Designing a minibinder against ATP synthase subunit delta

The target is ATP synthase subunit delta from Peptostreptococcus, and the sequence may cover only one domain of it.

Target sequence: MISQVANRYAEALFQLAEEENQLSEIYSEIEDLNKLILDNKNLYDVLRSPFIGKDEKLDIADKLFTDKLSRDVRNFLMVLIENKRTTELDSIVKSYKLMLDTKNNVAEGKVITAIALSPDKLAELESKLSAKYNKTIKLTNEIDESILGGALVKIGNEEIDGSIKTRLDGIKDTLSQVIS

Starting minibinder: HKSKEEKEIEKAMEQSEKEKEVIKLEIKLYRRAQELKDELRKNNGGSISPEVIERRVRAFVAEGREPIKAAAQ

Co-folded model of the target and the binder:
Amino acid sequence: MISQVANRYAEALFQLAEEENQLSEIYSEIEDLNKLILDNKNLYDVLRSPFIGKDEKLDIADKLFTDKLSRDVRNFLMVLIENKRTTELDSIVKSYKLMLDTKNNVAEGKVITAIALSPDKLAELESKLSAKYNKTIKLTNEIDESILGGALVKIGNEEIDGSIKTRLDGIKDTLSQVIS
Amino acid sequence: HKSKEEKEIEKAMEQSEKEKEVIKLEIKLYRRAQELKDELRKNNGGSISPEVIERRVRAFVAEGREPIKAAAQ
């Protein structure tokens, strides 16, 4: 769940990035920054420590990231440090991505199958769903052998259940509707 | 007209927009601070020590944050 604080920071950064037509570039940078912090325990701990002063945190961040980040992402990090919100960065990146996907008319999801789809089959499914929804659909294939076969697609809050189990249940429901 | 609950929601939405604008102003303040830092390095041909430059930039940020924080109230 994304907090209201994370959403406000993400919205602010998104709007500035949009004004400069750098939405995708800024996303890549904050995603990389977040991963670096999460993968580096010492840095993660320093940024979260109540025993390290704001000015010291700013100095450490500046030395580590001088010329490594775009101006706007560096400045965003400085604001997070100043306002004691560095713990929100992971949620901020997720919130920014949702805004970016909405702007780009992109919907991300997953397709659950008993056996891995070939890249060609995945691309074909993405293409058909993209045409159906008039959006760019991007899917990650996940394996769940407990489905009997077919595919279960989850996009945002929607499910498209093409599994054999659901098709059998769907035939049952269809027969009930005809008899009614 | 608007119920009491609807008025409270509108007030919360206004505060949220205000907080977002404050964050944008803070980011822009640090942008200005970086421009100042670059100008000090460039115009003095490197004759000002890095420590003096950093001190002046931090003072600029501290002064600029006061009216931004006041506007958030």

All structures and binding effects described here are predicted by computation, and none has been measured.

The first variant, E35Q, leaves predicted affinity essentially unchanged. E35, on the binder's first helix, only grazes target R71, and the glutamine finds no lasting partner. The acid apparently contributes little from this distance, and the starting sequence remains the working design.

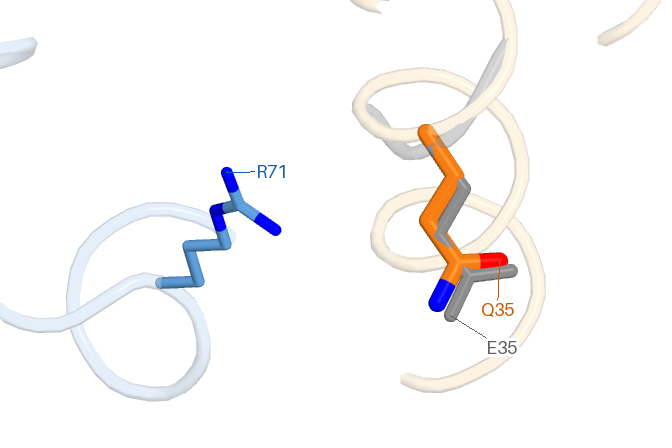
E35Q and target R71, with the old side chain in gray, the new one in orange and the target residue in blue. Each close-up shows one of several predicted models, with close polar atoms joined by dashes; only those that persist from model to model count as bonds in the text.

E26Y/Y30W is expected to be a much weaker binder. Both positions are on the first helix, where E26 rests against target V79 and hydrogen bonds to N83, while Y30 lies across target N75, M78 and V79 and hydrogen bonds to E82. The variant cannot be placed on the target with any certainty, so there are no new contacts to read. Two enlarged side chains a turn apart may crowd this surface, but neither can be blamed individually.

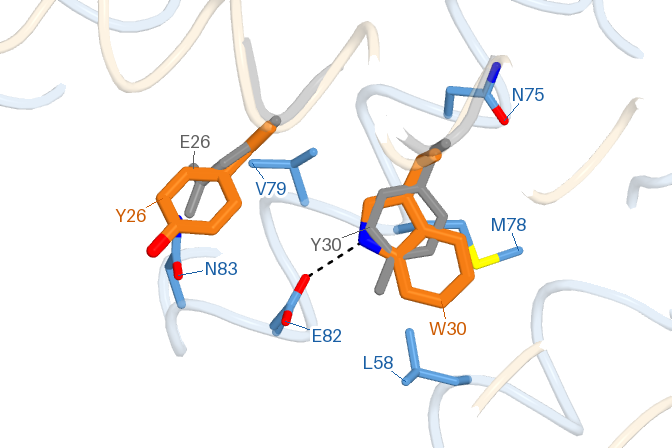
E26Y/Y30W with target L58, N75, M78, V79, E82 and N83.

I23A/R31M is predicted to be severely damaging. In the working design, I23 nestles among target R8, Y9 and A12, and R31, two turns along the same helix, forms salt bridges with target E20 and D72. Again no reliable bound structure emerges. Alanine gives up most of a hydrophobic side chain and methionine cannot pair with acids, so either loss could plausibly explain the result.

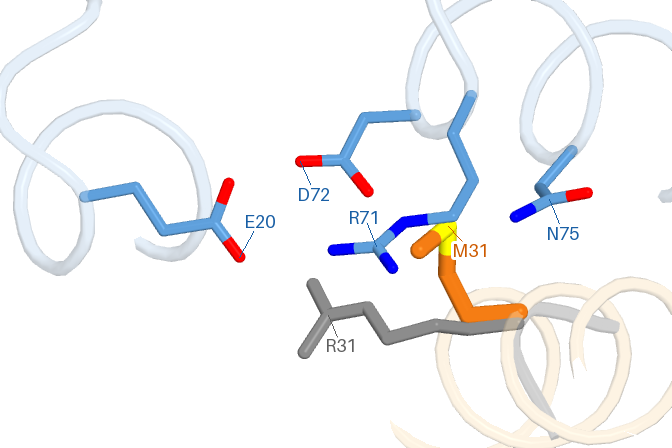
R31M with target E20, R71, D72 and N75, the variant overlaid on the earlier design's pose.

With E26Q, predicted affinity is higher. The glutamine does just what the glutamate did, leaning on target V79 and hydrogen bonding to N83. The only new feature, binder R65 coming near the similarly charged target K54, hardly explains a gain. My inference is that a neutral amide is easier to accommodate beside a valine, and avoids putting negative charge near target E82. E26Q enters the working design.

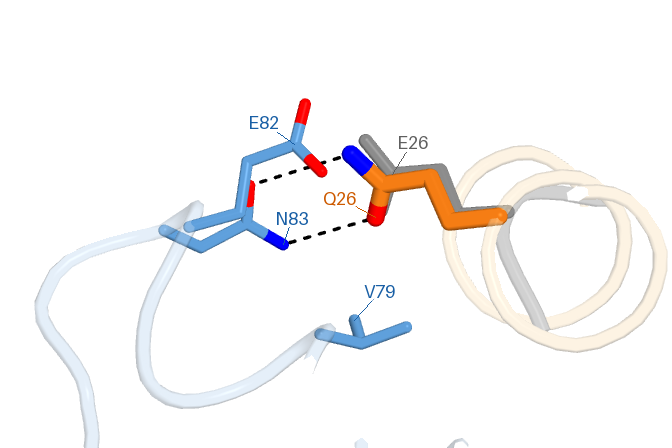
E26Q with target V79, E82 and N83.

Q26D/Y30R lowers predicted affinity. Aspartate still touches target V79, but it is shorter than glutamine and loses the hydrogen bond to N83, besides restoring the negative charge. Arginine at binder position 30 keeps the tyrosine's contacts with target N75 and M78, gives up V79 and makes a salt bridge to E82. That new pairing evidently does not offset the costs, although the two mutations cannot be separated. The working design keeps Q26 and Y30.

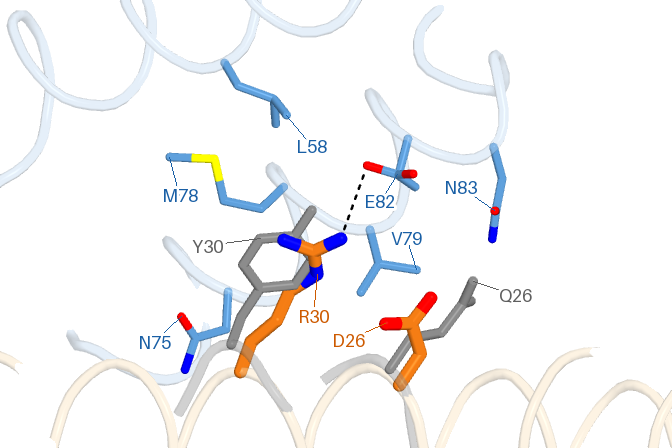
Q26D/Y30R with target L58, N75, M78, V79, E82 and N83.

For I23F/R58N, the predicted affinity is far lower. Phenylalanine retains the isoleucine's contacts with target Y9 and A12 but loses R8. On the binder's second helix, R58 makes only a glancing contact with target D59 in the working design, and asparagine makes none that persists. Binder K37 also loses its salt bridge to target D62, and binder R65 no longer lies against target E82. These scattered losses suggest that a bulky ring at 23 shifts the whole binder, though R58N may share responsibility.

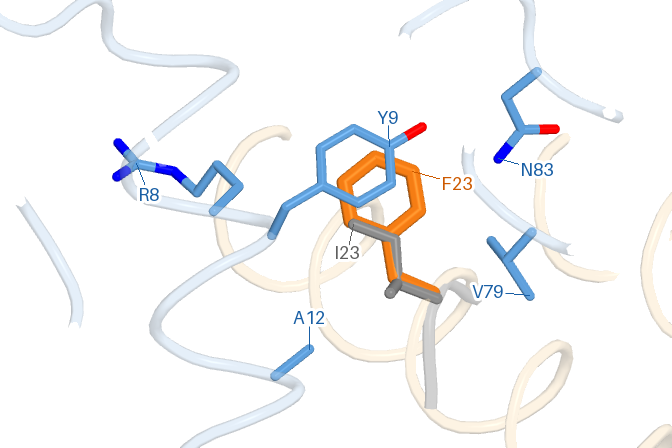
I23F with target R8, Y9, A12, V79 and N83.

K20T/Y30Q is expected to be a stronger binder. On the first helix, K20 has been touching target E11 and forming a salt bridge with it; threonine substitutes a hydrogen bond and sits against both E11 and A12. Glutamine at 30 holds on to target N75 and M78 while giving up the tyrosine's contacts with V79 and E82.

The residues in between gain partners. Binder K24 forms a salt bridge with target E19, binder I27 reaches target V79, and binder K28 meets target L16. The smaller side chains may let the helix settle more snugly, but the credit belongs to the pair. Both mutations are carried forward.

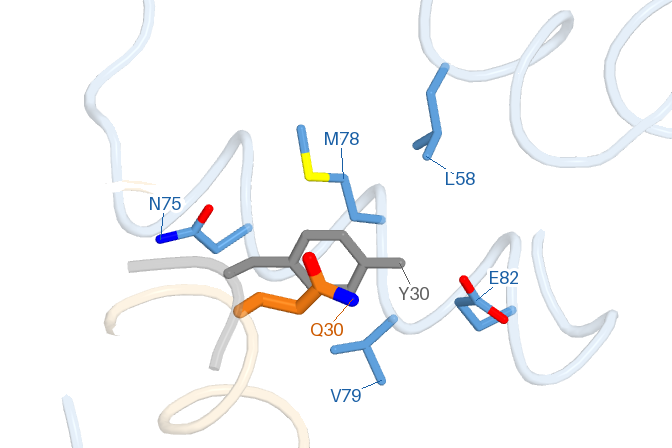
Y30Q with target L58, N75, M78, V79 and E82.

Q34L is predicted to be tolerated, with no real gain or loss. Q34, a turn beyond position 30, only skims target R71 and N75. Leucine makes fuller contact with target R71 and R74, whose long aliphatic stems can offer a greasy surface despite their charged tips. Meanwhile binder K28 loses target L16, which may cancel any benefit. The working design is unchanged.

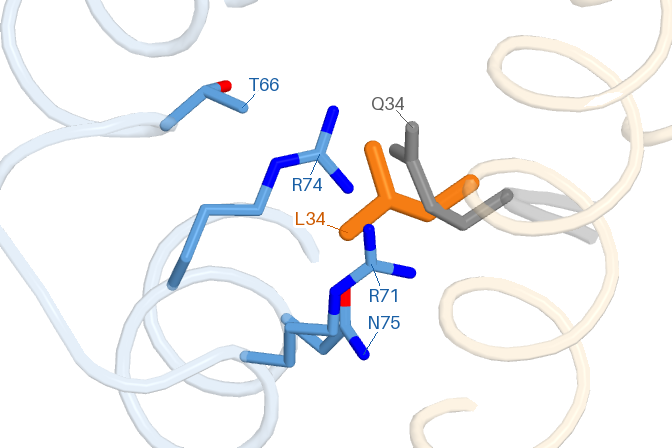
Q34L with target T66, R71, R74 and N75.

K37R likewise makes little difference to predicted affinity. At this stage K37, further along the first helix, has no consistent contact with the target. The arginine comes near target R74, another positive charge, without finding an acid to pair with. With nothing favorable added, the working design keeps its lysine.

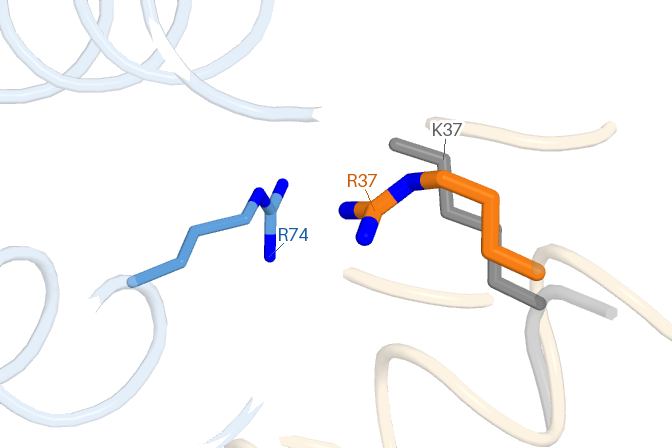
K37R with target R74.

Predicted affinity drops sharply with K24H/R31K. Binder K24 lies along target A12, Q15 and L16, hydrogen bonds to Q15 and pairs with E19; histidine keeps only its packing against A12 and Q15. Lysine at 31 preserves the salt bridge to target E20 but loses the one to D72, consistent with a single amino group spanning less than arginine's broad guanidinium. Binder I27 and K28 both come away from target L16, picking up target A12 and E19 respectively. Losing D72 and uncovering L16 are both plausible costs, and the variant is set aside.

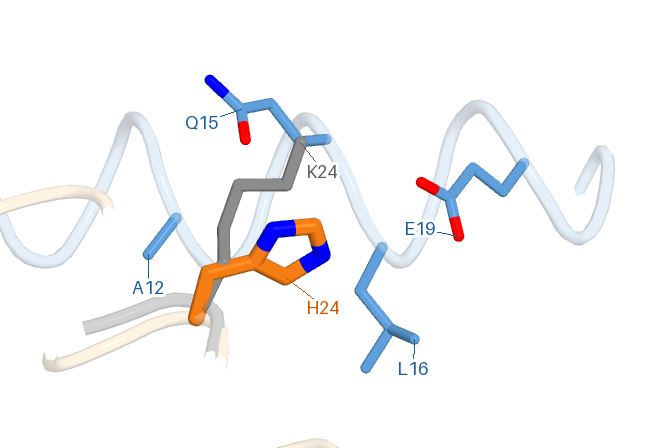
K24H with target A12, Q15, L16 and E19.

K24G/Q26L is also expected to be a far weaker binder. Glycine leaves only a faint contact with target A12 where the lysine engaged A12, Q15, L16 and E19, and it tends to destabilize a helix as well. Leucine at 26 still meets target V79 but cannot hydrogen bond to N83, and binder I27 loses V79. Both edges of the helix face give something up, so the penalty cannot be assigned to one mutation.

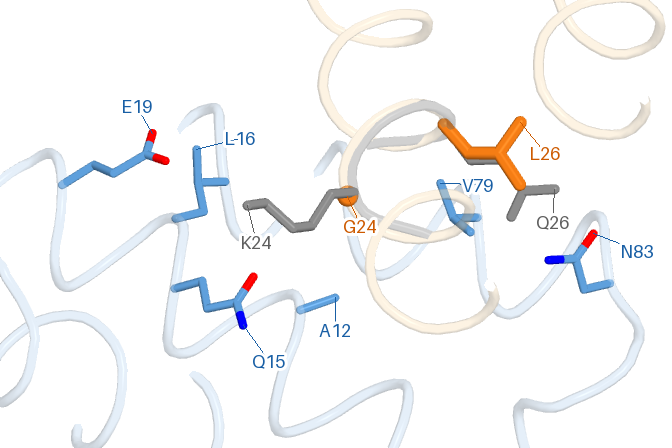
K24G/Q26L with target A12, Q15, L16, E19, V79 and N83.

The prediction for E19T/K24E is a large loss of affinity. The binder's E19 normally lies against target R8, while its K24 pairs with the target's own E19. No dependable pose is found for the variant, so any explanation rests on chemistry. Glutamate at 24 would face an acid and probably be repelled, and threonine at 19 would offer R8 a shorter, uncharged neighbor. The working design retains both original residues.

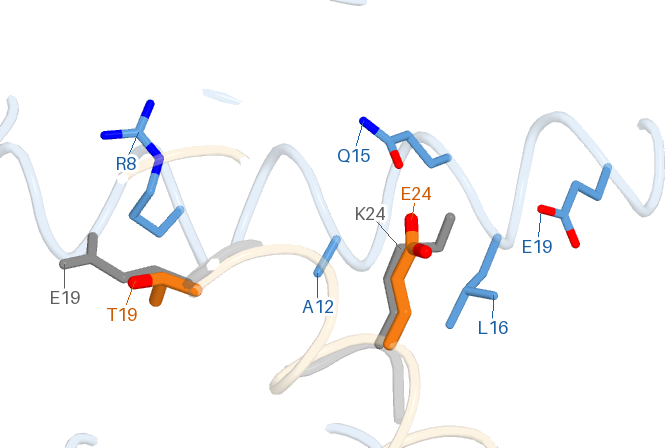
E19T/K24E with target R8, A12, Q15, L16 and E19, the variant overlaid on the earlier design's pose.

K24H on its own leaves predicted affinity about level. Here histidine rests on target L16 and gives up the lysine's contacts with A12, Q15 and E19. Its neighbors seem to compensate: binder K28 takes over the salt bridge to target E19, binder Q30 hydrogen bonds to target R74, and binder I27 trades target L16 and V79 for A12. The lysine is thus replaceable, which points to R31K, alone or in combination with the histidine, as the source of the earlier large loss. K24 stays in the working design.

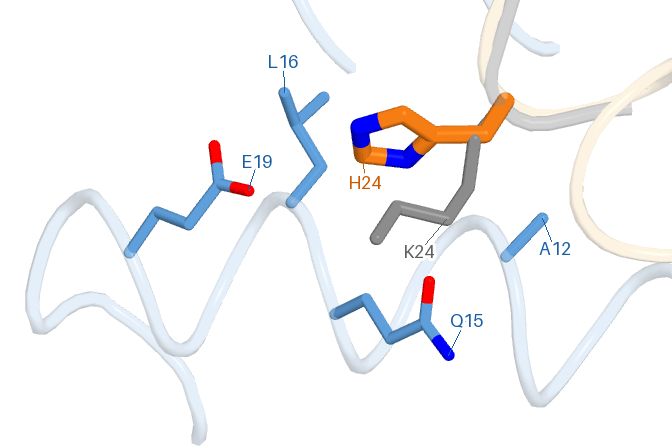
K24H with target A12, Q15, L16 and E19.

S16E/K24N is predicted to be damaging. S16, on the first helix, touches target R8 and hydrogen bonds to it, and glutamate converts that bond into a salt bridge. Asparagine at 24 keeps target A12 and the hydrogen bond to Q15 but reaches neither L16 nor E19. Binder I27 and K28 also let go of L16, and I27 loses target V79. I suspect the lost hydrophobic contact outweighs the new charge pair, though neither mutation is tested alone, and neither is kept.

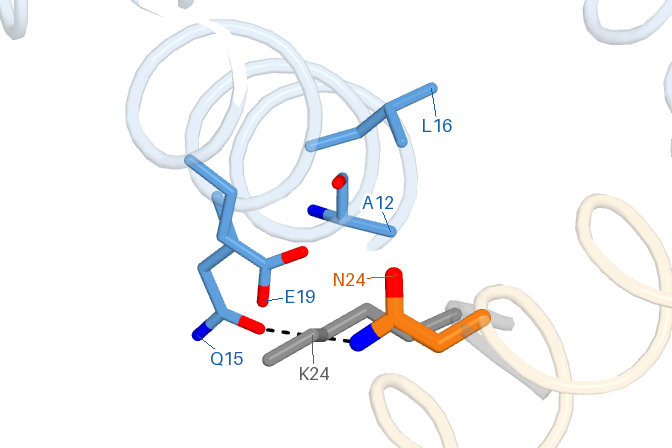
K24N with target A12, Q15, L16 and E19.

R65Q has no appreciable effect on predicted affinity. R65, on the second helix, hydrogen bonds to target N83, whereas glutamine makes no sustained contact. Elsewhere, binder R58 gains contact with target L58 and binder K28 loses target L16. The bond from position 65 appears dispensable, but removing it brings no advantage, so the arginine remains.

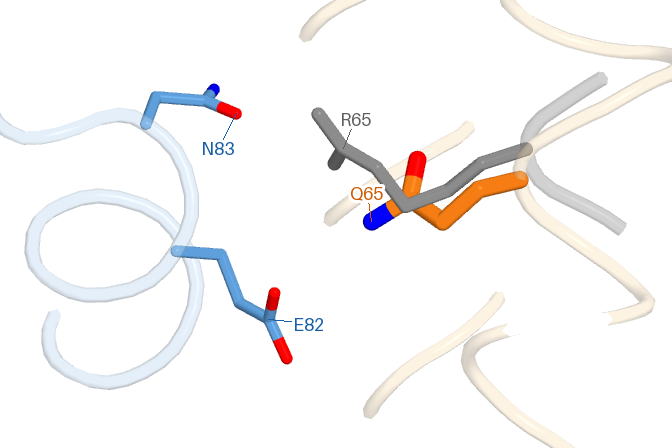
R65Q with target E82 and N83.

Q34L/K37R is predicted to be advantageous. As before, leucine replaces the glutamine's slight contacts with fuller ones against target R71 and R74. This time the arginine at 37, though still near target R74, forms a salt bridge with target D62 where the lysine had no regular partner. Binder Q30 also gains a hydrogen bond to R74. Since each mutation was neutral alone, the benefit needs both, perhaps because the leucine steadies this stretch of helix so that the arginine can reach the acid. Both join the working design.

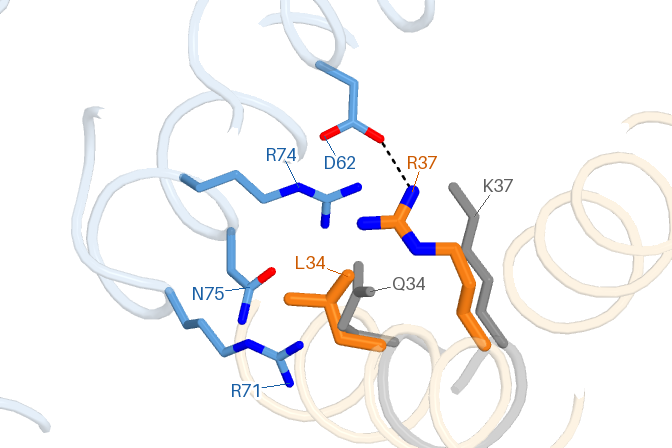
Q34L/K37R with target D62, R71, R74 and N75.

That variant is the best of the run. It carries K20T, E26Q, Y30Q, Q34L and K37R, has a confidently modelled interface, and is expected to be a much stronger binder than the starting design.

Final sequence: HKSKEEKEIEKAMEQSEKETEVIKLQIKLQRRALELRDELRKNNGGSISPEVIERRVRAFVAEGREPIKAAAQ

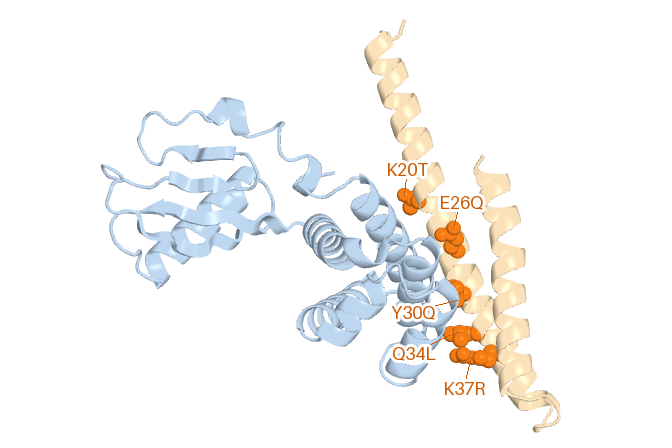
The final complex, with the target in pale blue, the binder in pale orange and the side chains that differ from the start as orange spheres.

For this target, the predictions favor one long binder helix with a compact hydrophobic center. Binder I23 fits against target R8, Y9 and A12, and I27 against target L16 and F76. Position 24 seems to need a side chain that reaches target L16, as lysine does and histidine can. Arginine appears best at 31, where it bridges target E20 and D72.

Around that center, the favored residues are modest in size and polar: glutamine at 26 for target V79 and N83, and threonine at 20 together with glutamine at 30, facing target E11 and A12 at one end and R74, N75 and M78 at the other. Further along, leucine at 34 against the target's arginines pays off in combination with arginine at 37 reaching target D62. Positions 35 and 65 tolerate glutamine and seem to matter less.

The changes to avoid, all inferred from paired mutations, are shrinking or enlarging I23, replacing R31, putting glycine, asparagine or an acid at 24, losing the hydrogen bond from 26 to target N83, and crowding 26 and 30 with large aromatic rings. A new salt bridge does not by itself raise predicted affinity when the surrounding contacts suffer.